# Antibody Fv design review: glycine cleavage system H protein

Target, the glycine cleavage system H protein of *Devosia aurantiaca* (residues unprefixed): MTTKFTQDHEYIRIEGSTGIVGITNYAQEQLGDIVFVELPAVGTVLKKGDEAAVVESVKAASEIYAPVSGEVVEVNSLLTDAPGTLNSDAENTGWMFKIAISEASEIEKLLDADGYAELTL

Starting Fv (heavy chain H:, light chain L:, each numbered sequentially): VH: EVKLVESGGGLVKPGGSLKLSCTASGISLTHSFTSWVRQIPEKRLEWVASINPRGTTYYPDSVKGRFTISRDNVRNILYLQMSSLRSEDTALYYCARSTRLTYWGQGTLVTVSS VL: DIVMTQAAFSNPVTLGTSASISCRSTKSILEGSLFKRLYWYLQKPGQSPQLLIYQVSNRFSGVPDRFSSSGSGTDFTLRISRVEAEDVGVYYCAQSHENLYTFGGGTKLEIK

Folding the sequences together gives this model.
């Protein structure tokens, strides 16, 4: 089980051919209190870098970009009713959507944990 | 290919009203953060409205109470309803998409003149 | 009500040399801001603005690496190494604290 990161503070946790996408704990700290999440529709086909979701905190709205290309196969509907889950547990129960990865070579271009840690210094 | 197209500009007298439209292809305006930005000739850009996915709207004081941004999610159309127009509202009006204002249209000209 | 200030002109530059464009805000936009919401746009003659830089220093997709940007607090600089003829236009800085955008007045880059 491998977790990779983007420059836009998304994570993707790889489970076979499926990626579980969300925002990092650093991102939710910088956002502050999250009041709204707009998730993608199941079946949406994304290319790497496409806008997939929108998160809004009391401070600002921010787009969540697809870390890799693929099709959305599941969304975390808990976040619609309880967006604060992103603040309390972004990297576990606060996952946002699952993507069936269509281009596995894109995973190798993402940041590993050490590379991401340097980004947040 | 993402393309945004504004329409509805024209000549209007002070105190008048006008409604601008922005259509999109290659990208959805539904459930997105979208904005109107105007450009006064030869000069600065000025943001005039935004709407977030849930429908919350944002305006600068210069247009608050006179301009209304709205979105038709079914037809994928962004609107700007302008009323009580003044000569200083004369500008080229762009629609733009995302919080980074990543995609812009070509603009529609609004001229407010007696 | 954060004002962004730019000089209206840069000094005309010789092709292949470097240019710098400064932007100053009346209030620190990094304090309390999510992900340093500071942008740079280029408007080429007869065109719509195009995004170059977001989050102070991140190049947008397809923007050449000869464009760079840095800054902190209230002072920001866009640098263009090896200026090319197609870089001619007006460069705008902008910020979006609390979803309220303000733009600098634009700096015109000219080739001599």
């Amino acid at each position: 089980m491998t977790t990779k990161f983007t420059q836009d503070h998304e994570y993707i946790r790889i489970e076979g051919s499926t990626g579980i996408v969300g925002i990092t704990n650093y991102a939710q700290e910088q956002l502050g209190d999250i009041v709204f999440v707009e998730l993608p529709a199941v079946g949406t086909v994304l290319k790497k870098g496409d806008e997939a979701a929108v998160v809004e905190s009391v401070k600002a709205a921010s787009e969540i970009y697809a870390p890799v290309s693929g099709e959305v196969v599941e969304v975390n509907s808990l976040l619609t009713d309880a967006p604060g889950t992103l603040n309390s547990d972004a990297e576990n129960t606060g996952w946002m959507f699952k993507i069936a990865i269509s281009e596995a070579s894109e995973i190798e271009k993402l940041l590993d944990a050490d590379g991401y840690a340097e980004l947040t210094l | 290919e993402v393309k945004l197209v504004e329409s509805g500009g024209g000549l209007v007298k002070p105190g008048g009203s006008l409604k601008l439209s922005c259509t999109a292809s290659g990208i959805s305006l539904t459930h997105s953060f979208t904005s109107w930005v105007r450009q006064i000739p030869e000069k600065r850009l000025e943001w005039v409205a935004s709407i977030n996915p849930r429908g919350t709207t944002y305006y600068p004081d210069s247009v608050k109470g006179r301009f209304t941004i709205s979105r038709d999610n079914v037809r994928n159309i962004l609107y700007l309803q302008m009323s009580s127009l003044r000569s200083e509202d004369t500008a080229l009006y762009y629609c733009a998409r995302s919080t980074r204002l990543t995609y812009w249209g070509q603009g529609t000209l609004v001229t407010v003149s007696s | 009500d954060i004002v962004m200030t730019q000089a209206a002109f840069s000094n005309p530059v010789t092709l292949g040399t470097s240019a710098s464009i400064s932007c100053r805000s009346t209030k620190s936009i990094l304090e309390g801001s999510l992900f340093k919401r500071l942008y740079w746009y280029l408007q080429k003659p007869g065109q719509s603005p195009q995004l170059l830089i977001y989050q102070v220093s991140n190049r947008f997709s397809g923007v050449p690496d000869r464009f760079s940007s840095s800054g902190s607090g209230t002072d920001f600089t866009l640098r263009i190494s090896r200026v090319e003829a197609e870089d001619v236009g007006v460069y705008y800085c902008a910020q979006s604290h609390e979803n309220l955008y303000t733009f600098g007045g634009g700096t015109k880059l000219e080739i001599k």

All structures and binding outcomes described here were computed, not measured.

## H:Arg97Leu/H:Ser98Gln

The first candidate, H:Arg97Leu/H:Ser98Gln in CDR-H3, greatly underperformed the starting design in silico. H:Arg97 had formed a salt bridge with the target's Glu51, while H:Ser98 only grazed Glu51 and Glu63. The mutant could not be placed reliably on the target. Losing the charge pair was a plausible cause, although the mutations were not tested separately.

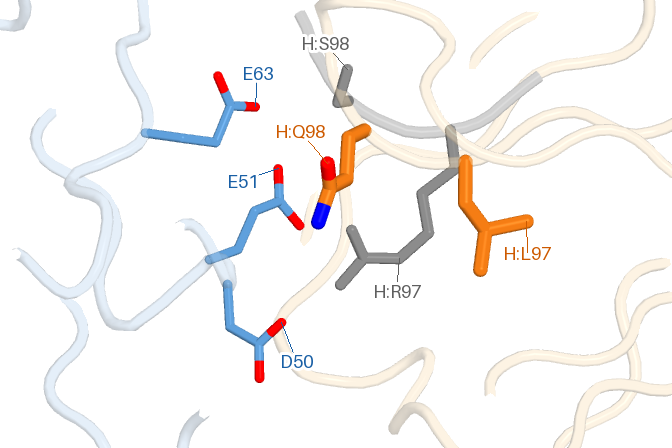
H:Arg97Leu/H:Ser98Gln near Asp50, Glu51 and Glu63, with old side chains in gray, new ones in orange and target residues in blue. Each close-up shows one of several predicted models, with close polar atoms joined by dashes; some don't hold up in repeat predictions, and the text doesn't count them.

## L:Tyr54Arg

The framework mutation L:Tyr54Arg also underperformed the start in silico by a wide margin. The tyrosine's hydrogen bond to Asp8 became a salt bridge, and some packing appeared elsewhere. However, H:His31 lost its hydrogen bond to Glu38, H:Pro53 its packing against Glu38, and H:Phe33 its contact with Ala61. The local charge pair may have come at the expense of the heavy chain's fit.

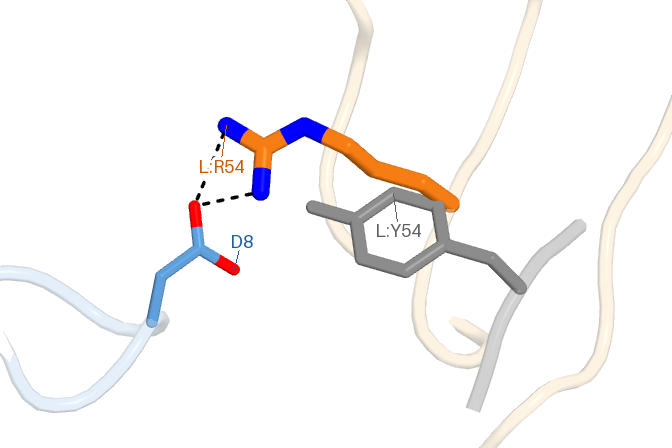
L:Tyr54Arg beside the target's Asp8.

## H:Thr99Ser/L:Leu34Tyr

Combining H:Thr99Ser in CDR-H3 with L:Leu34Tyr in CDR-L1 gave a candidate that heavily underperformed the start in silico. Serine preserved the hydrogen bonds to Glu63 but, lacking threonine's methyl group, no longer packed against Ala61 and Glu63. Tyrosine exchanged leucine's packing on the helical Gln30 and Leu31 for a main-chain hydrogen bond with Gln30, plus packing and hydrogen bonding with Lys59. Either loss of packing could have been responsible.

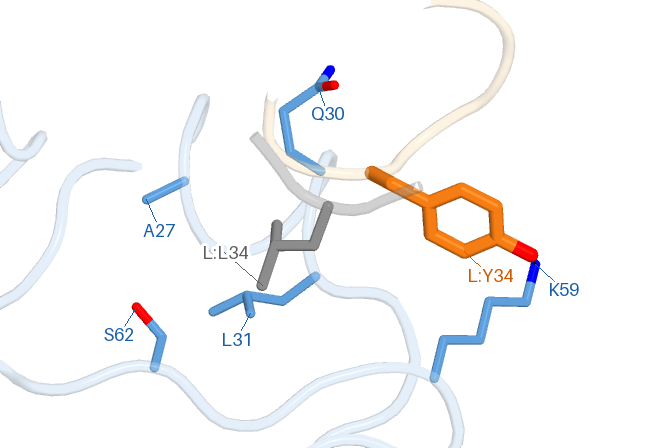
L:Leu34Tyr among target residues Ala27, Gln30, Leu31, Lys59 and Ser62.

## H:Arg100Ile

With H:Arg100Ile in CDR-H3, the Fv markedly underperformed the start in silico. Arginine had paired with Asp8 and rested against Tyr65, whereas the isoleucine variant had no dependable pose. A short, branched hydrocarbon offers neither arginine's charge nor its reach, which probably accounted for the drop.

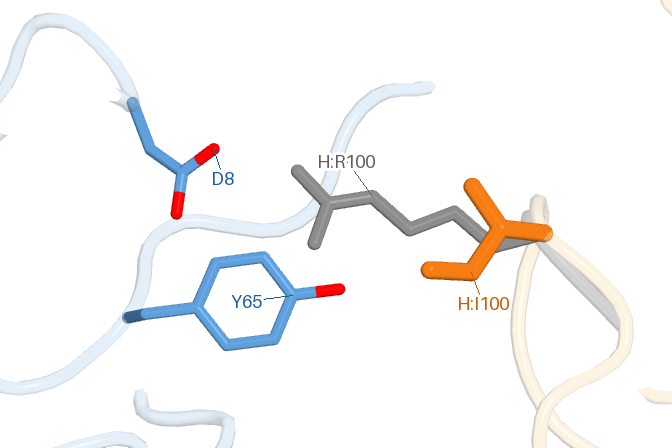
H:Arg100Ile overlaid on the earlier design's pose, with the target's Asp8 and Tyr65.

## H:Pro53Leu/H:Ser98Ala

In silico, H:Pro53Leu/H:Ser98Ala underperformed the start severely. H:Pro53 in CDR-H2 had nestled against the strand residues Phe36, Glu38 and Val54, while H:Ser98 hardly engaged the target. No trustworthy complex emerged for the mutant. Proline's compact ring and backbone restraint seemed the likelier loss, but an effect of alanine on CDR-H3 could not be excluded.

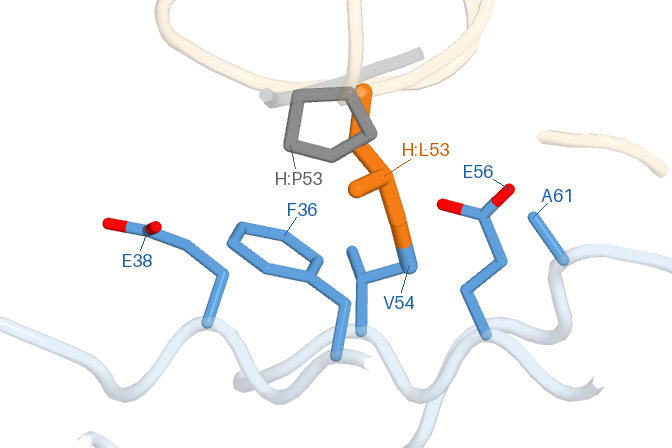
H:Pro53Leu with target residues Phe36, Glu38, Val54, Glu56 and Ala61.

## L:Leu34Gln

The single mutation L:Leu34Gln strongly underperformed the start in silico. The Fv adopted a different pose: where leucine had lain against Gln30 and Leu31, glutamine touched Pro40 and Thr44 and hydrogen-bonded to the backbone of Ala41, Glu51 and Ala52. A polar amide presumably suited the patch around Leu31 poorly, and the new contacts reflected a relocated binder.

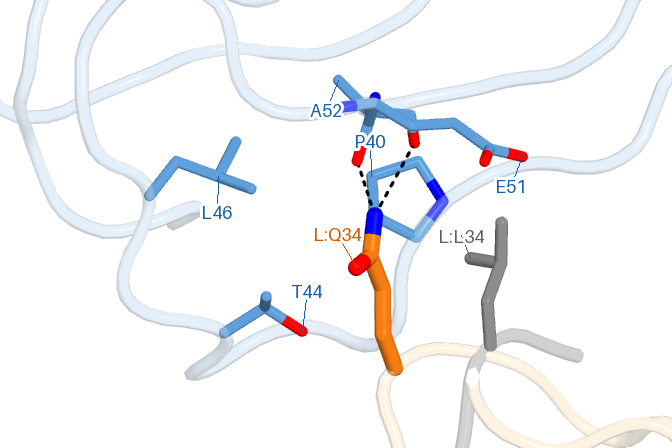
L:Leu34Gln with the old binder overlaid on the new pose, near Pro40, Thr44, Leu46, Glu51 and Ala52.

## H:Phe33His

H:Phe33His, in CDR-H1, underperformed the start in silico by a large amount. Phenylalanine had covered Ala61, and with histidine the binding mode became uncertain. Alanine's side chain offers only a methyl group, so a smaller, more polar ring was probably a poorer partner.

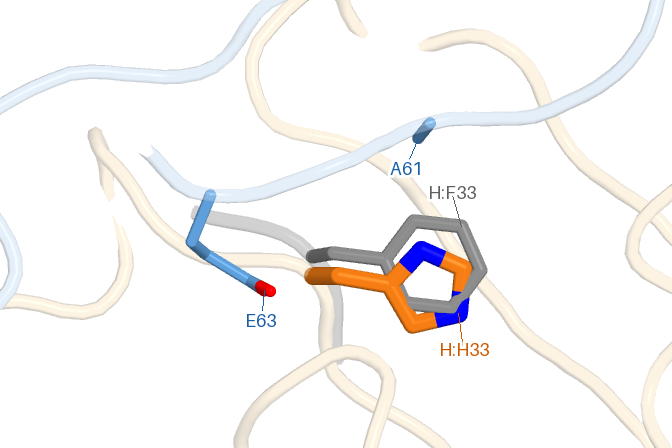
H:Phe33His superimposed on the earlier pose, beside the target's Ala61 and Glu63.

## L:Leu34Met

The L:Leu34Met candidate roughly matched the start in silico and was not carried forward. Methionine packed against Tyr26 and Gln30, staying on the helix that leucine had contacted at Gln30 and Leu31. Set beside the glutamine result, this suggested that a nonpolar, nonaromatic side chain could serve here without having leucine's exact shape.

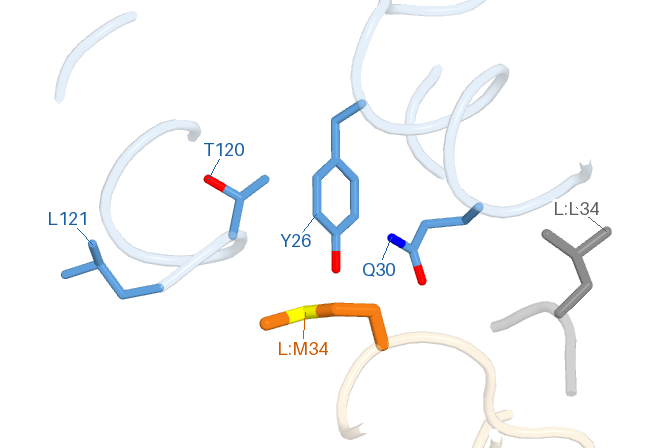
L:Leu34Met with the old binder overlaid on the new pose, showing Tyr26, Gln30, Thr120 and Leu121.

## H:His31Lys

H:His31Lys, in CDR-H1, outperformed the start in silico and became the best design so far. Histidine had packed against Glu38 and hydrogen-bonded to it. Lysine kept the packing, formed a salt bridge with Glu38 and reached the backbone of Leu39 with a hydrogen bond. Its length and positive charge apparently outweighed the loss of H:Pro53 packing on Phe36 and of the hydrogen bonds from H:Tyr58 to Glu56 and L:Tyr54 to Asp8.

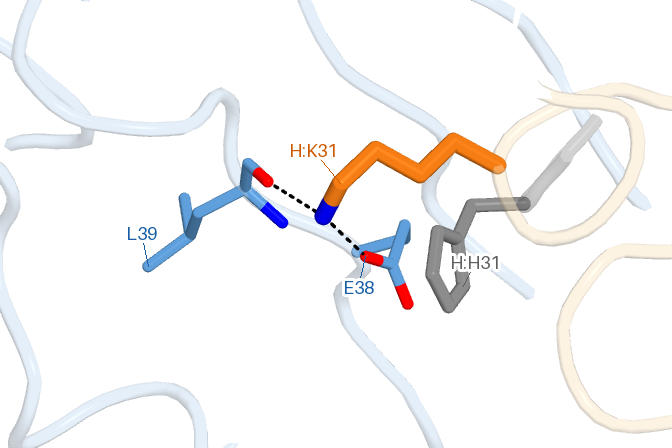
H:His31Lys next to the target's Glu38 and Leu39.

## H:Arg100Val

Added to the H:Lys31 design, H:Arg100Val sharply underperformed that parent in silico. Arginine had been salt-bridged to Asp8 while both packing against and hydrogen-bonding to Tyr65. Valine cannot supply these polar interactions, and the variant yielded no reliable placement. As with isoleucine, hydrophobic bulk appeared to be an inadequate substitute.

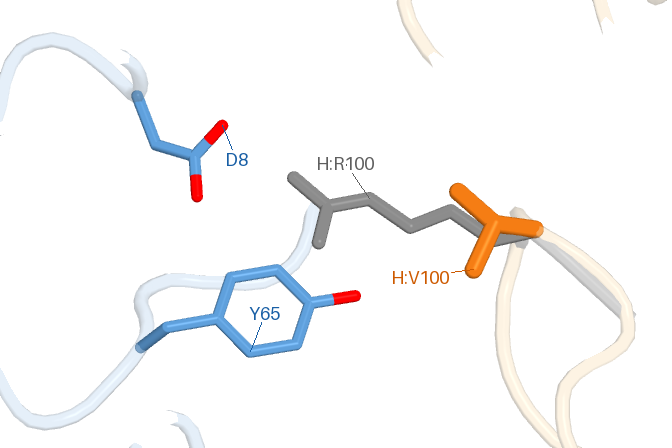
H:Arg100Val mapped onto the earlier pose, alongside Asp8 and Tyr65 of the target.

## L:Ser33Gln

The CDR-L1 mutation L:Ser33Gln outperformed the best design so far in silico and was kept alongside H:His31Lys. Serine had only brushed Gln30, and glutamine made no persistent contact with the target, although nearby L:Phe35 gained packing against Asp8. An indirect effect on the loop was possible, but the residue's own contacts did not explain the gain.

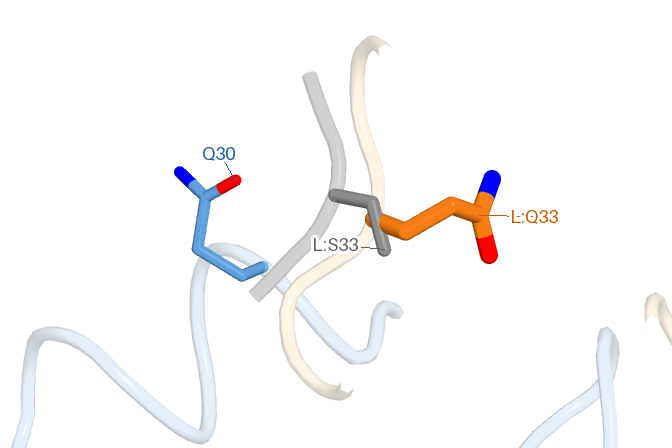
L:Ser33Gln shown with the target's Gln30.

## H:Lys31Phe

A candidate carrying H:Lys31Phe greatly underperformed the best design so far in silico. The mutation removed the lysine that had packed and paired with Glu38, and left the pose unresolved. Both histidine and lysine could offer this carboxylate a polar partner, so the likely problem was that a phenyl ring could not.

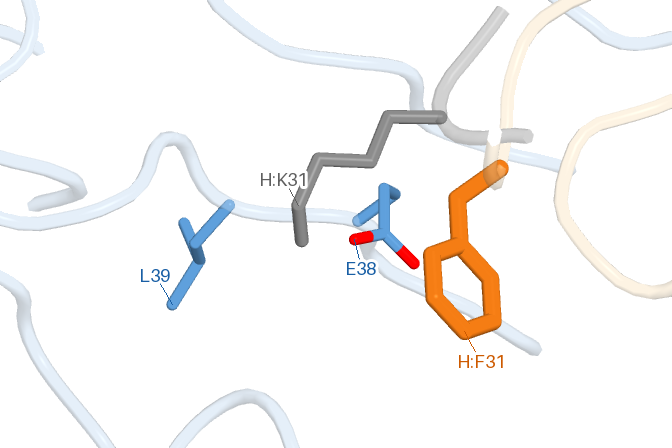
H:Lys31Phe overlaid on the earlier pose, near the target's Glu38 and Leu39.

## H:Arg100Ala

The truncation H:Arg100Ala underperformed in silico, falling far behind the best design so far. Without the arginine that had engaged Asp8 and Tyr65, no credible complex was obtained. Because alanine is small and unbranched, crowding became a less likely explanation for the isoleucine and valine results. All three pointed to a need for arginine's own interactions.

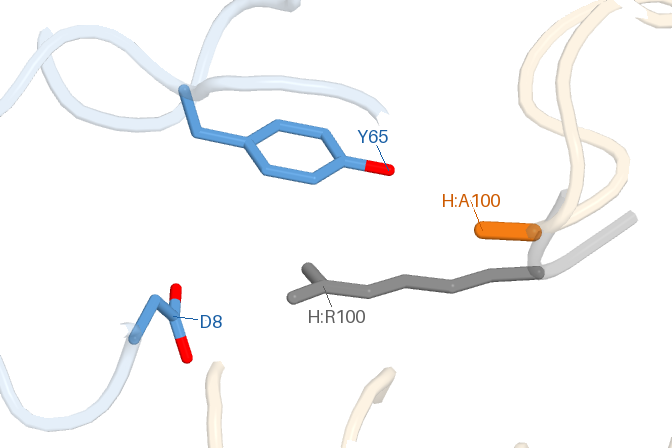
H:Arg100Ala with target residues Asp8 and Tyr65.

## H:Pro53Tyr/H:Thr56Asp

The CDR-H2 pair H:Pro53Tyr/H:Thr56Asp heavily underperformed the best design so far in silico. Proline had contacted Glu38 and Val54; tyrosine spread across Phe36, Val54, Ala61 and Glu63, hydrogen-bonding to the last. Aspartate replaced threonine's hydrogen bond to Glu56 with a negative charge close to that carboxylate.

Elsewhere, H:Phe33 lost its packing on Ala61, L:Asn99 its packing on Ala60, and L:Arg37 its hydrogen bond to Ser62. Charge repulsion, displacement by the bulky ring or both could have caused the decline.

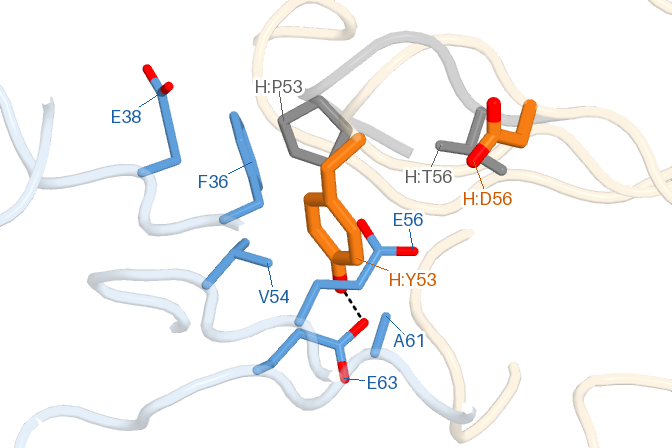
H:Pro53Tyr/H:Thr56Asp among the target's Phe36, Glu38, Val54, Glu56, Ala61 and Glu63.

## H:Thr30Ser/H:Arg54Ser

With H:Thr30Ser/H:Arg54Ser, the Fv outperformed the best design so far in silico, and both mutations were retained. In CDR-H2, H:Arg54 had lain against Val35 and Phe36 and formed a salt bridge with Glu56. Serine still touched Phe36 and hydrogen-bonded to Glu56 through backbone and side chain. H:Asn52 gained packing against Glu56, while H:Thr56 lost its hydrogen bond to it.

In CDR-H1, H:Ser30 just skimmed Glu38, where threonine had made no lasting contact. Close hydrogen bonding may have suited Glu56 better than a long, flexible arginine did, but neither mutation could be credited alone.

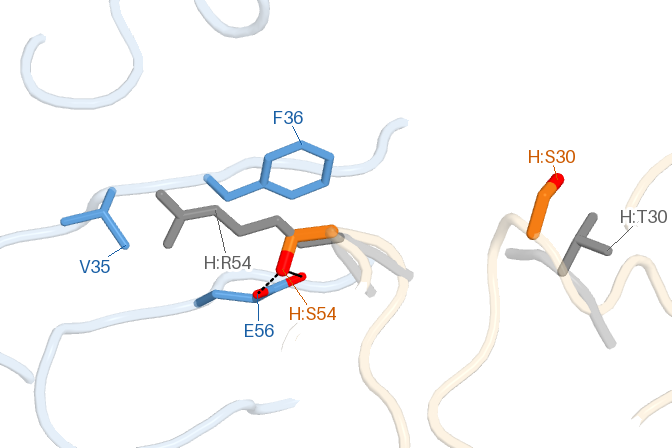
H:Thr30Ser/H:Arg54Ser with target residues Val35, Phe36 and Glu56.

## H:Phe33Glu

In silico, H:Phe33Glu underperformed the updated design by a wide margin. The ring's packing on Ala61 disappeared, and glutamate made only glancing contact with Glu63. H:Ser32 gained a hydrogen bond to Glu63 and L:Phe35 gained packing on His9, but the contacts of H:Lys31 with Leu39, H:Pro53 with Glu38 and L:Phe35 with Leu31 were lost. Together with the histidine result, this suggested a preference for a hydrophobic side chain over Ala61.

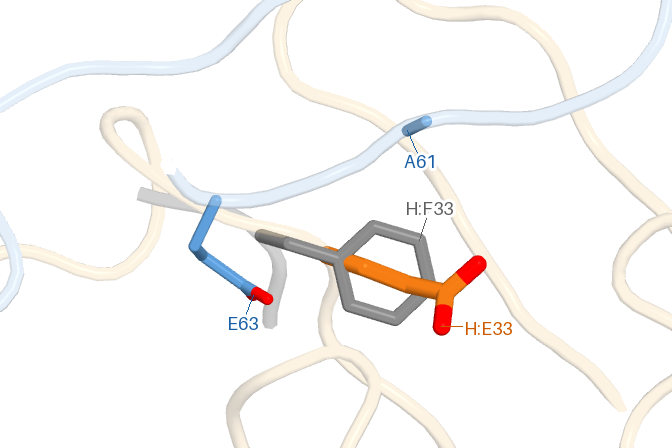
H:Phe33Glu near Ala61 and Glu63 of the target.

## L:Tyr54Asp

L:Tyr54Asp performed about level with the best design so far in silico and was not adopted. By this stage tyrosine scarcely reached Asp8, and aspartate had no stable target contact, so the ring seemed dispensable. H:Arg100 also lost its salt bridge to Asp8. The contacts did not explain why this cost so little, and the result cautioned against attributing that arginine's importance to the salt bridge alone.

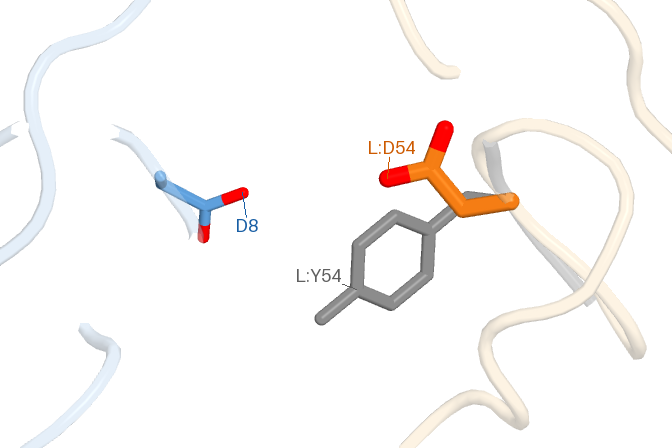
L:Tyr54Asp shown with the target's Asp8.

## H:Thr30Ser/H:His31Lys/H:Arg54Ser/L:Ser33Gln

The best design overall carried H:Thr30Ser/H:His31Lys/H:Arg54Ser/L:Ser33Gln. It far outperformed the starting Fv in silico, and its interface was predicted with confidence.

Final sequence: VH: EVKLVESGGGLVKPGGSLKLSCTASGISLSKSFTSWVRQIPEKRLEWVASINPSGTTYYPDSVKGRFTISRDNVRNILYLQMSSLRSEDTALYYCARSTRLTYWGQGTLVTVSS VL: DIVMTQAAFSNPVTLGTSASISCRSTKSILEGQLFKRLYWYLQKPGQSPQLLIYQVSNRFSGVPDRFSSSGSGTDFTLRISRVEAEDVGVYYCAQSHENLYTFGGGTKLEIK

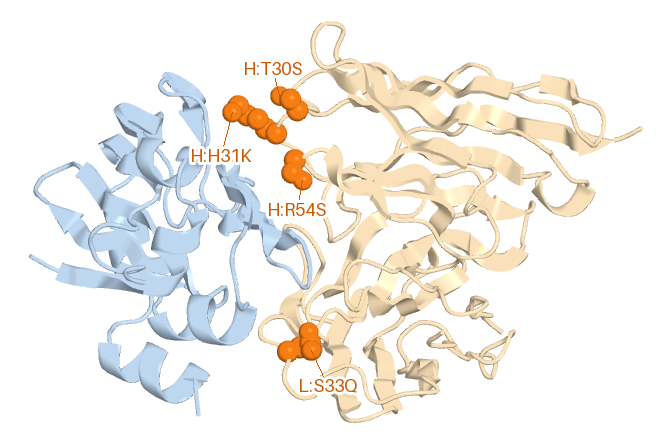
The whole final complex, with the target in pale blue, the binder in pale orange and side chains that differ from the start as orange spheres.

## What the predictions favored

The predictions favored positive charges or hydrogen-bond donors facing the target's acidic residues. H:Lys31 paired with Glu38, H:Arg97 with Glu51, and H:Arg100 with Asp8 while also engaging Tyr65. Single mutations supported the choices at H:31 and H:100, whereas H:97 was changed only in a pair. Smaller polar residues served elsewhere, with H:Asn52 and H:Ser54 at Glu56 and H:Thr99 at Glu63.

They also favored close nonpolar packing: H:Phe33 over Ala61, the compact H:Pro53 against Val54 and Glu38, and leucine or methionine at L:34 against the helix around Gln30. The evidence for H:Pro53, H:Ser54 and H:Thr99 came from paired mutations. Other contacts in the final model were never probed, including L:Phe35 on Asp8, Leu31 and Ser62, L:Gln55 on Asp8, and hydrogen bonds from L:Arg37 and L:Asn99 to the Ala61 backbone.

The changes to avoid, on these predictions, were nonpolar replacements at H:31 or H:100, polar ones at H:33 or L:34, and arginine at L:54. Larger residues at H:53 and an acid beside Glu56 were also suspect, though less certainly. An added salt bridge did not by itself improve predicted binding, and the favored designs combined polar partners for the carboxylates with intact packing over Ala61 and the helix.